# Substitutions in an antibody Fv against Rhodohalobacter acylphosphatase

Target, acylphosphatase from Rhodohalobacter: MKFKEMKLLISGRVQGVGFRHFTRTNAGELGLKGWVRNLNNGDVEALLQGPENKLSEMIEKLKNGPLPARVDQIEVVSESDNPDDIGDNFKVVR

Starting Fv, with heavy (HC) and light (LC) chains each numbered sequentially: VH: EVQLQQSGAELVRPGASVKLSCKASGYTFTDYRMHWVKQTPVHGLEWIGAIYLESGLIVYNQKFKGKATLTADISSTTAYMELRSLTSEDSAVYFCISNDGSNREDYWGQGTTLTVSS VL: DIVMTQSPSSLAVSAGEKVTLSCKSSQSSLIWKFLIKNPAWYQQKPGLSPTLLIYWTSKRASGVPDRFTGSGSGTDFTLTITSVQAEDLAVYYCKQYNYPSTFGGGTKLEIK

All structures and binding outcomes here are predictions from modeled complexes, not measurements.

## HC R33L / LC L35R

HC R33, in CDR-H1, forms a salt bridge with target E75, and LC L35, in CDR-L1, rests against target V76. Against the target, the HC R33L/LC L35R form is predicted to perform far worse than the starting design, which remains the parent sequence.

The candidate has no reliably modeled binding position. Leucine cannot pair with a carboxylate, and arginine brings charge to a nonpolar contact, so either substitution could be responsible.

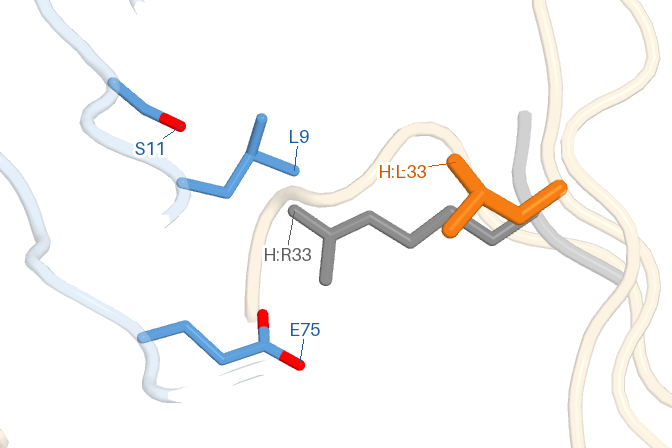
HC R33L laid onto the parent's pose, with the old side chain in gray, the new one in orange, and target L9, S11 and E75 in blue. Here and below, any dashes link polar atoms that lie close in one sampled model; the text goes by what most predictions agree on, which may be fewer bonds.

## LC Y99F

LC Y99, in CDR-L3, lies along target strand residues V76, V77 and S78, sharing a backbone-to-backbone hydrogen bond with V76. With LC Y99F, predicted affinity is raised relative to the parent sequence, and the substitution is carried forward.

Phenylalanine keeps that bond and the packing on target V77 and S78, so the hydroxyl appears dispensable. Elsewhere, HC E54 gains a salt bridge to target R37 and the HC G101 backbone bonds to target D43, although HC D100 also nears that like-charged residue. The gain may partly reflect this wider adjustment.

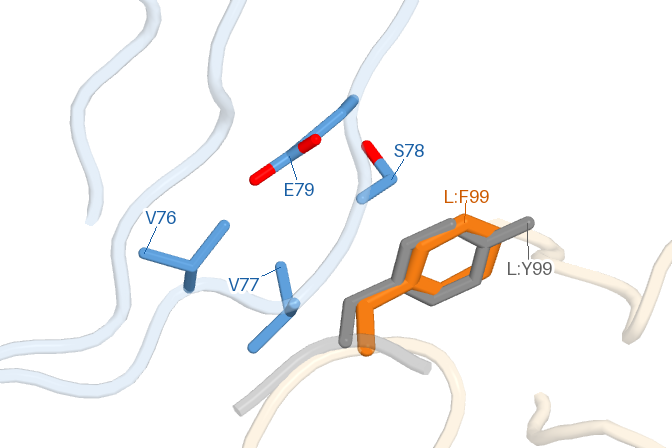
LC Y99F beside target V76, V77, S78 and E79.

## HC Y52W / LC K33R

HC Y52, in CDR-H2, leans on target V77, while the backbone of LC K33, in CDR-L1, hydrogen-bonds to target K63. Carrying HC Y52W/LC K33R, the candidate is predicted to be a far weaker binder than the parent sequence, and neither substitution is kept.

No dependable complex emerges. Tryptophan may be too bulky beside the target strand, but its effect cannot be separated from that of the arginine.

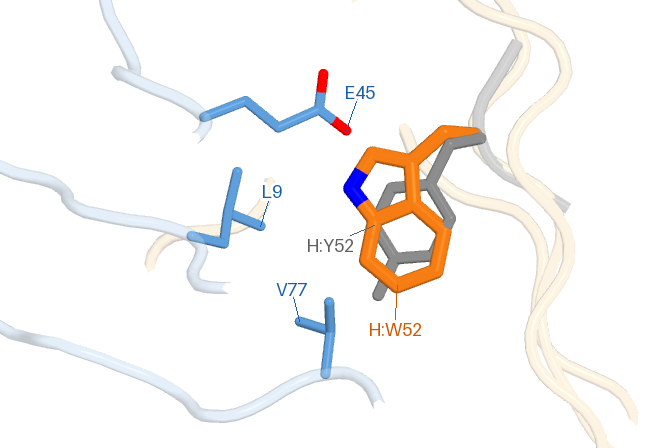
HC Y52W laid onto the parent's pose, near target L9, E45 and V77.

## LC L35I / LC Y97L

LC L35 now contacts target V71 through I74 and pairs its backbone with that of I74. LC Y97, in CDR-L3, only grazes target Q73 and E75. The LC L35I/Y97L form performs far worse than the parent sequence in the prediction and is set aside.

LC I35 retains just a trace of contact with target I74, without the backbone bond, and LC L97 skims target Q73. The salt bridge from HC E54 to target R37 also disappears. Isoleucine branches close to the backbone and may disturb the loop's fit, though neither substitution is tested alone.

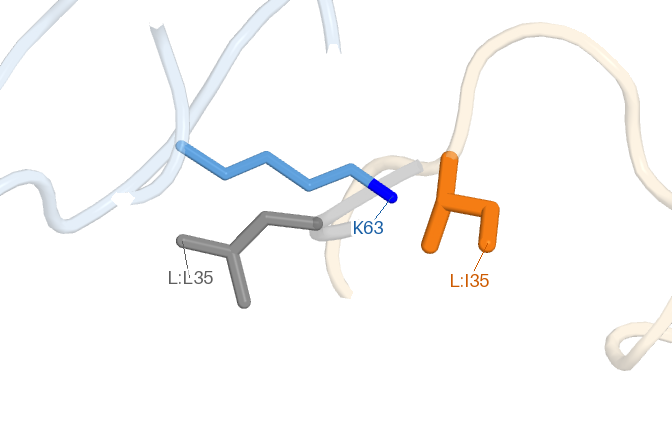
LC L35I near target K63, with the parent laid onto the candidate's pose.

## HC D31Y / HC S102H

HC D31, in CDR-H1, touches target N41 and bonds to it through its own backbone. HC S102, in CDR-H3, lightly brushes target S11 and Q73. With HC D31Y/S102H, computed affinity is lowered, so the parent sequence stands.

HC Y31 preserves the aspartate's contacts, and HC H102 settles against target S11. However, HC E54 loses its salt bridge to target R37 and its hydrogen bonding to target N40. The added packing probably fails to repay these polar losses.

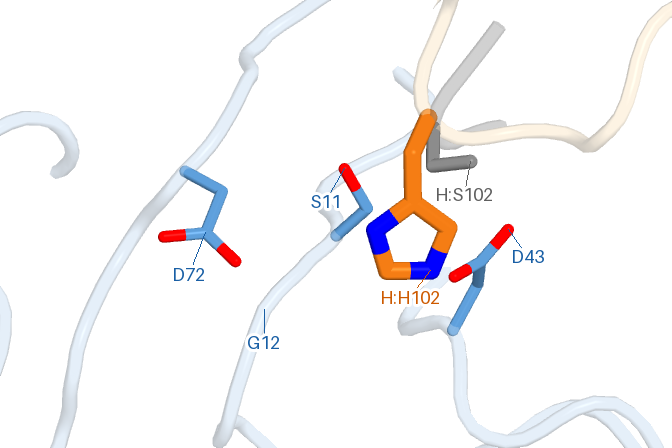
HC S102H with target S11, G12, D43 and D72.

## HC G101L / LC F34L

The backbone of HC G101, in CDR-H3, bonds to target D43, and LC F34, in CDR-L1, sits against target I59 and V76. Carrying HC G101L/LC F34L, the candidate is expected to bind more strongly than the parent sequence, and it becomes the new parent.

HC L101 trades the hydrogen bond for nonpolar contact with target L9. LC L34 meets the target helix at E60 and bonds through its backbone to target K63, while LC L35 and LC N98 take up packing on target V76. Better hydrophobic coverage plausibly outweighs the loss of HC contacts with target R37 and N41, but the credit belongs to the pair.

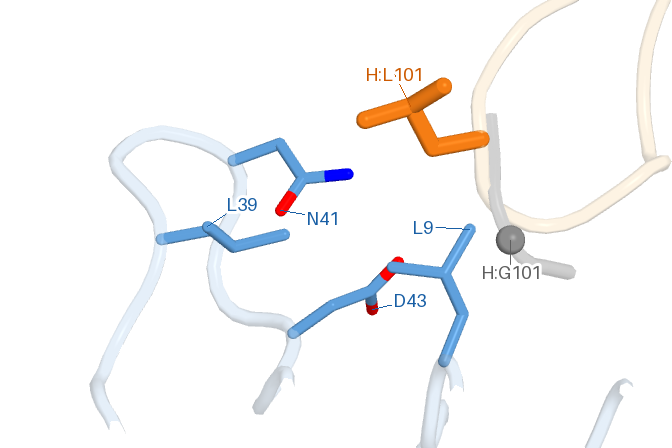
HC G101L with target L9, L39, N41 and D43.

## LC P100G

LC P100, in CDR-L3, makes no consistent contact with the target. The LC P100G form is predicted to perform worse than the parent sequence and is dropped.

Glycine scarcely reaches target V76, while LC N98 loses its hydrogen bond to that residue's backbone and LC L35 loses its packing there. Proline restricts backbone motion, so it probably holds CDR-L3 in a shape that suits the strand.

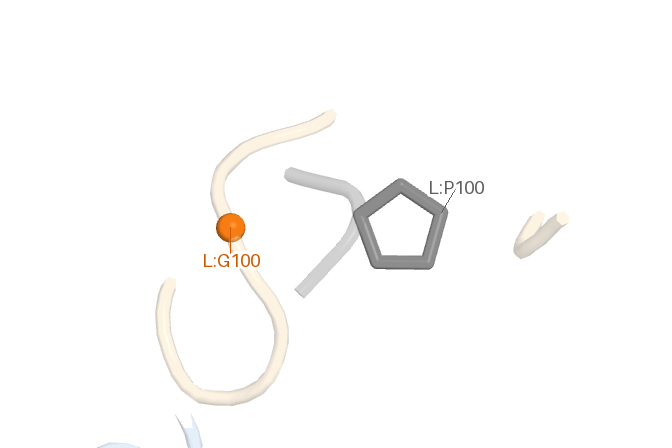
LC P100G, with no target residue close enough to be drawn.

## HC R33S

HC R33 still forms its salt bridge with target E75. With HC R33S, predicted affinity falls far below that of the parent sequence, and arginine stays.

Serine makes no lasting contact, and no other contacts change. This isolates the arginine, whose length and positive charge appear essential for pairing with target E75. Its loss could also be enough to explain the earlier HC R33L/LC L35R result.

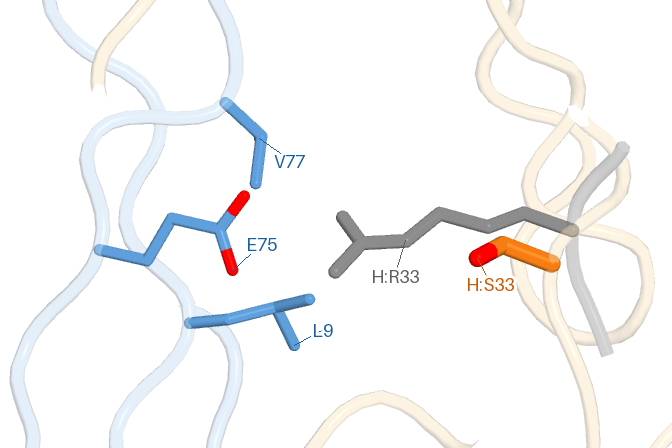
HC R33S with target L9, E75 and V77.

## LC L34V

LC L34 touches target E60, and its backbone bonds to target K63. Carrying LC L34V, the candidate is modeled as a stronger binder than the parent sequence, and valine is carried forward.

Valine keeps the backbone bond and nestles against target S56, I59 and E60. Nearby, LC L30 gains contact with target N53, and LC I36 with target K63 and I74, although LC L35 lets go of I74. A compact side chain seems to let CDR-L1 lie more snugly along the helix.

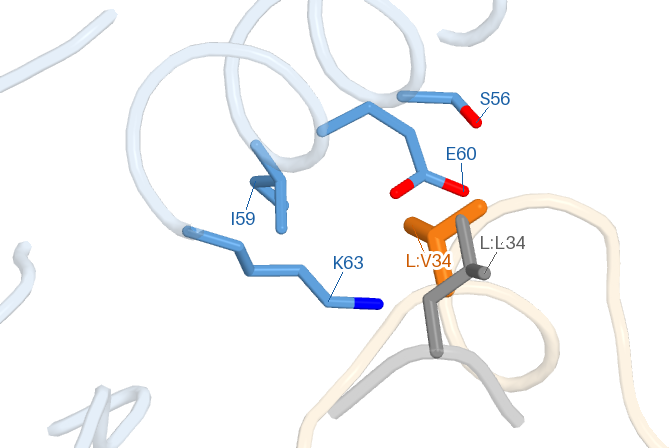
LC L34V with target S56, I59, E60 and K63.

## LC I31Y

LC I31, in CDR-L1, occupies a largely nonpolar patch formed by target M6, E52, L55 and I59. Against the target, the LC I31Y form is computed to perform far worse than the parent sequence and is not retained.

Tyrosine leaves the patch and hydrogen-bonds to target E79, while LC L30 and LC V34 lose packing on the helix. The long, polar-tipped ring probably cannot fit where isoleucine does and displaces the loop.

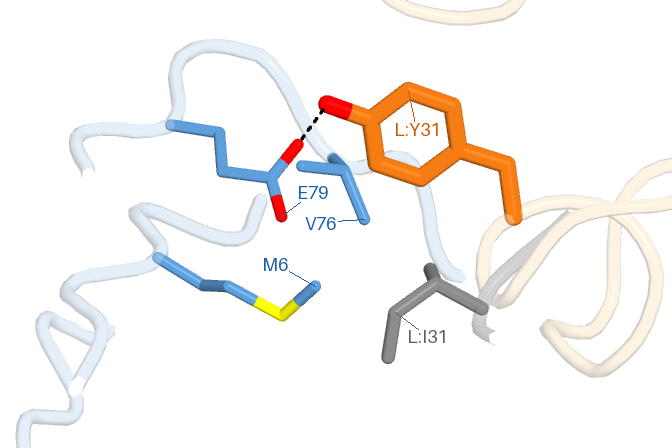
LC I31Y with target M6, V76 and E79, the parent laid onto the candidate's pose.

## LC Y97S

LC Y97 now lies against target E75. With LC Y97S, predicted affinity is neither clearly raised nor lowered, and the parent sequence is unchanged.

Serine only skims target Q73, E75 and V76. HC S102 and HC N103 gain hydrogen bonds to target Q73 as LC N38 loses its own, which may even things out. Since the ring seems dispensable, LC L35I becomes the likelier cause of the LC L35I/Y97L result, though leucine need not behave like serine.

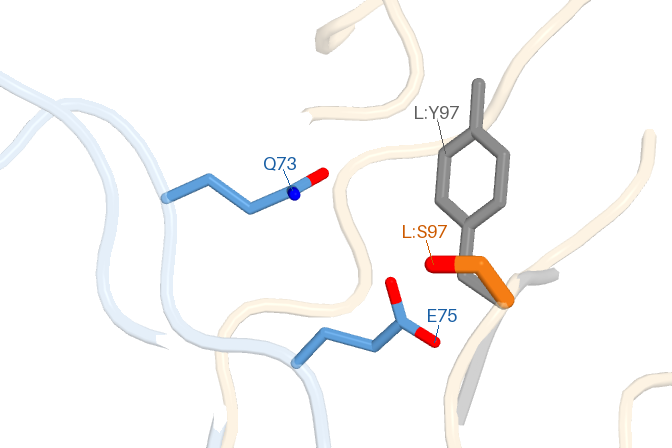
LC Y97S with target Q73 and E75.

## LC L35K

LC L35 makes nonpolar contact with target I59 and V76, spanning helix and strand. Carrying LC L35K, the candidate is predicted to be a weaker binder than the parent sequence, so leucine stays.

Lysine gives up this packing and makes only glancing contact with target K63. LC L30, I31 and V34 also lose some of their hold on the helix. A positive charge is probably unwelcome on a nonpolar surface beside another lysine.

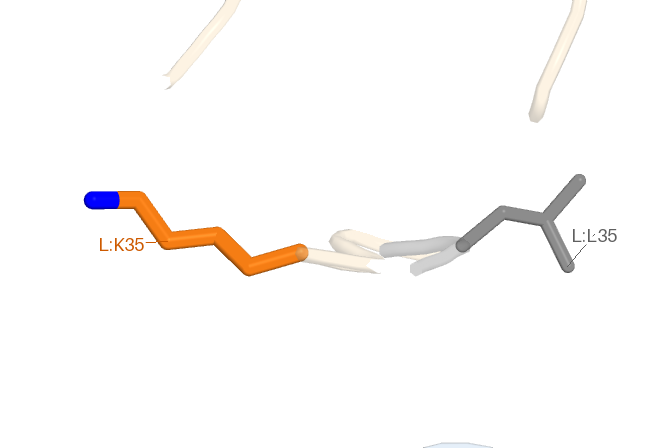
LC L35K, with the parent laid onto the candidate's pose and no target residue near enough to be drawn.

## LC I36S

LC I36, in CDR-L1, rests on target K63 and I74. The LC I36S form is predicted to perform on a par with the parent sequence, which is kept.

Serine has no stable contact, and HC N103 replaces LC N38 as a hydrogen-bond partner of target Q73. The isoleucine's packing apparently contributes little, showing that a visible contact need not be an important one.

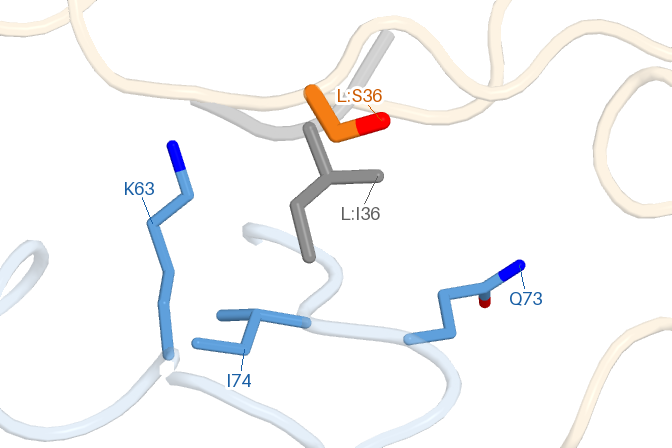
LC I36S with target K63, Q73 and I74.

## LC S29F

LC S29, in CDR-L1, only just reaches target E52. With LC S29F, computed affinity is sharply lowered relative to the parent sequence, and serine is retained.

The candidate cannot be placed on the target with confidence, and the serine's faint contact does not explain so large a loss. A bulky ring might crowd the helix or reshape the loop.

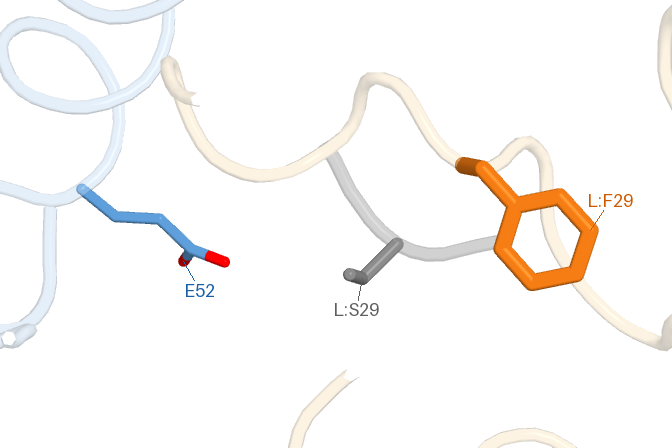
LC S29F laid onto the parent's pose, beside target E52.

## HC S55Q / LC V34L

HC S55, in CDR-H2, has no regular partner on the target. LC V34 fits against target S56, I59 and E60, with its backbone bonded to target K63. Carrying HC S55Q/LC V34L, the candidate is expected to bind more weakly than the parent sequence, and neither substitution is adopted.

HC Q55 reaches target L39. LC L34 keeps the backbone bond and contact with target S56, but loses target I59 and E60. This agrees with the earlier preference for valine over leucine, although the glutamine may also contribute.

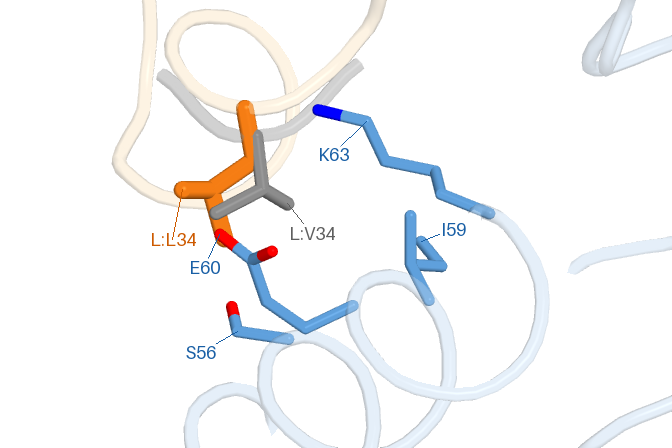
LC V34L with target S56, I59, E60 and K63.

## HC G101L / LC F34V / LC Y99F

The best design combines these substitutions. It has a confidently modeled interface and is predicted to bind far better than the starting Fv.

Final sequence: VH: EVQLQQSGAELVRPGASVKLSCKASGYTFTDYRMHWVKQTPVHGLEWIGAIYLESGLIVYNQKFKGKATLTADISSTTAYMELRSLTSEDSAVYFCISNDLSNREDYWGQGTTLTVSS VL: DIVMTQSPSSLAVSAGEKVTLSCKSSQSSLIWKVLIKNPAWYQQKPGLSPTLLIYWTSKRASGVPDRFTGSGSGTDFTLTITSVQAEDLAVYYCKQYNFPSTFGGGTKLEIK

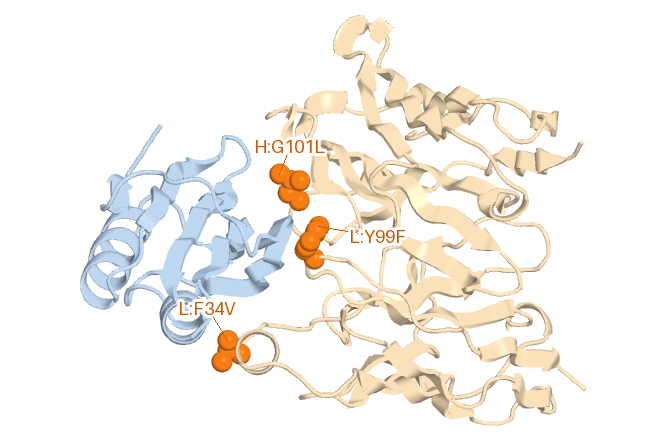
The whole final complex, with the target in pale blue, the binder in pale orange, and the side chains changed from the start as orange spheres.

## What the target wants from a binder

Along the target strand from Q73 to E79, the predictions favor arginine at HC 33 to pair with target E75, together with hydrogen bonds from LC N98 and LC F99 to the backbone of target V76. Phenylalanine is preferred to tyrosine at LC 99, and proline at LC 100 probably supports this arrangement. Leucine at HC 101 covers target L9, though its benefit is seen only as part of a pair.

On the target helix from E52 to K63, the predictions favor closely fitted aliphatic side chains: isoleucine at LC 31, valine at LC 34 and leucine at LC 35. LC 36 and LC 97 each tolerate serine.

The predictions argue against removing the HC 33 charge, placing a positive charge at LC 35, loosening LC 100 with glycine, or adding aromatic bulk at LC 29 or LC 31. HC Y52W and LC L35I also warrant caution, although the evidence for each comes only from paired substitutions.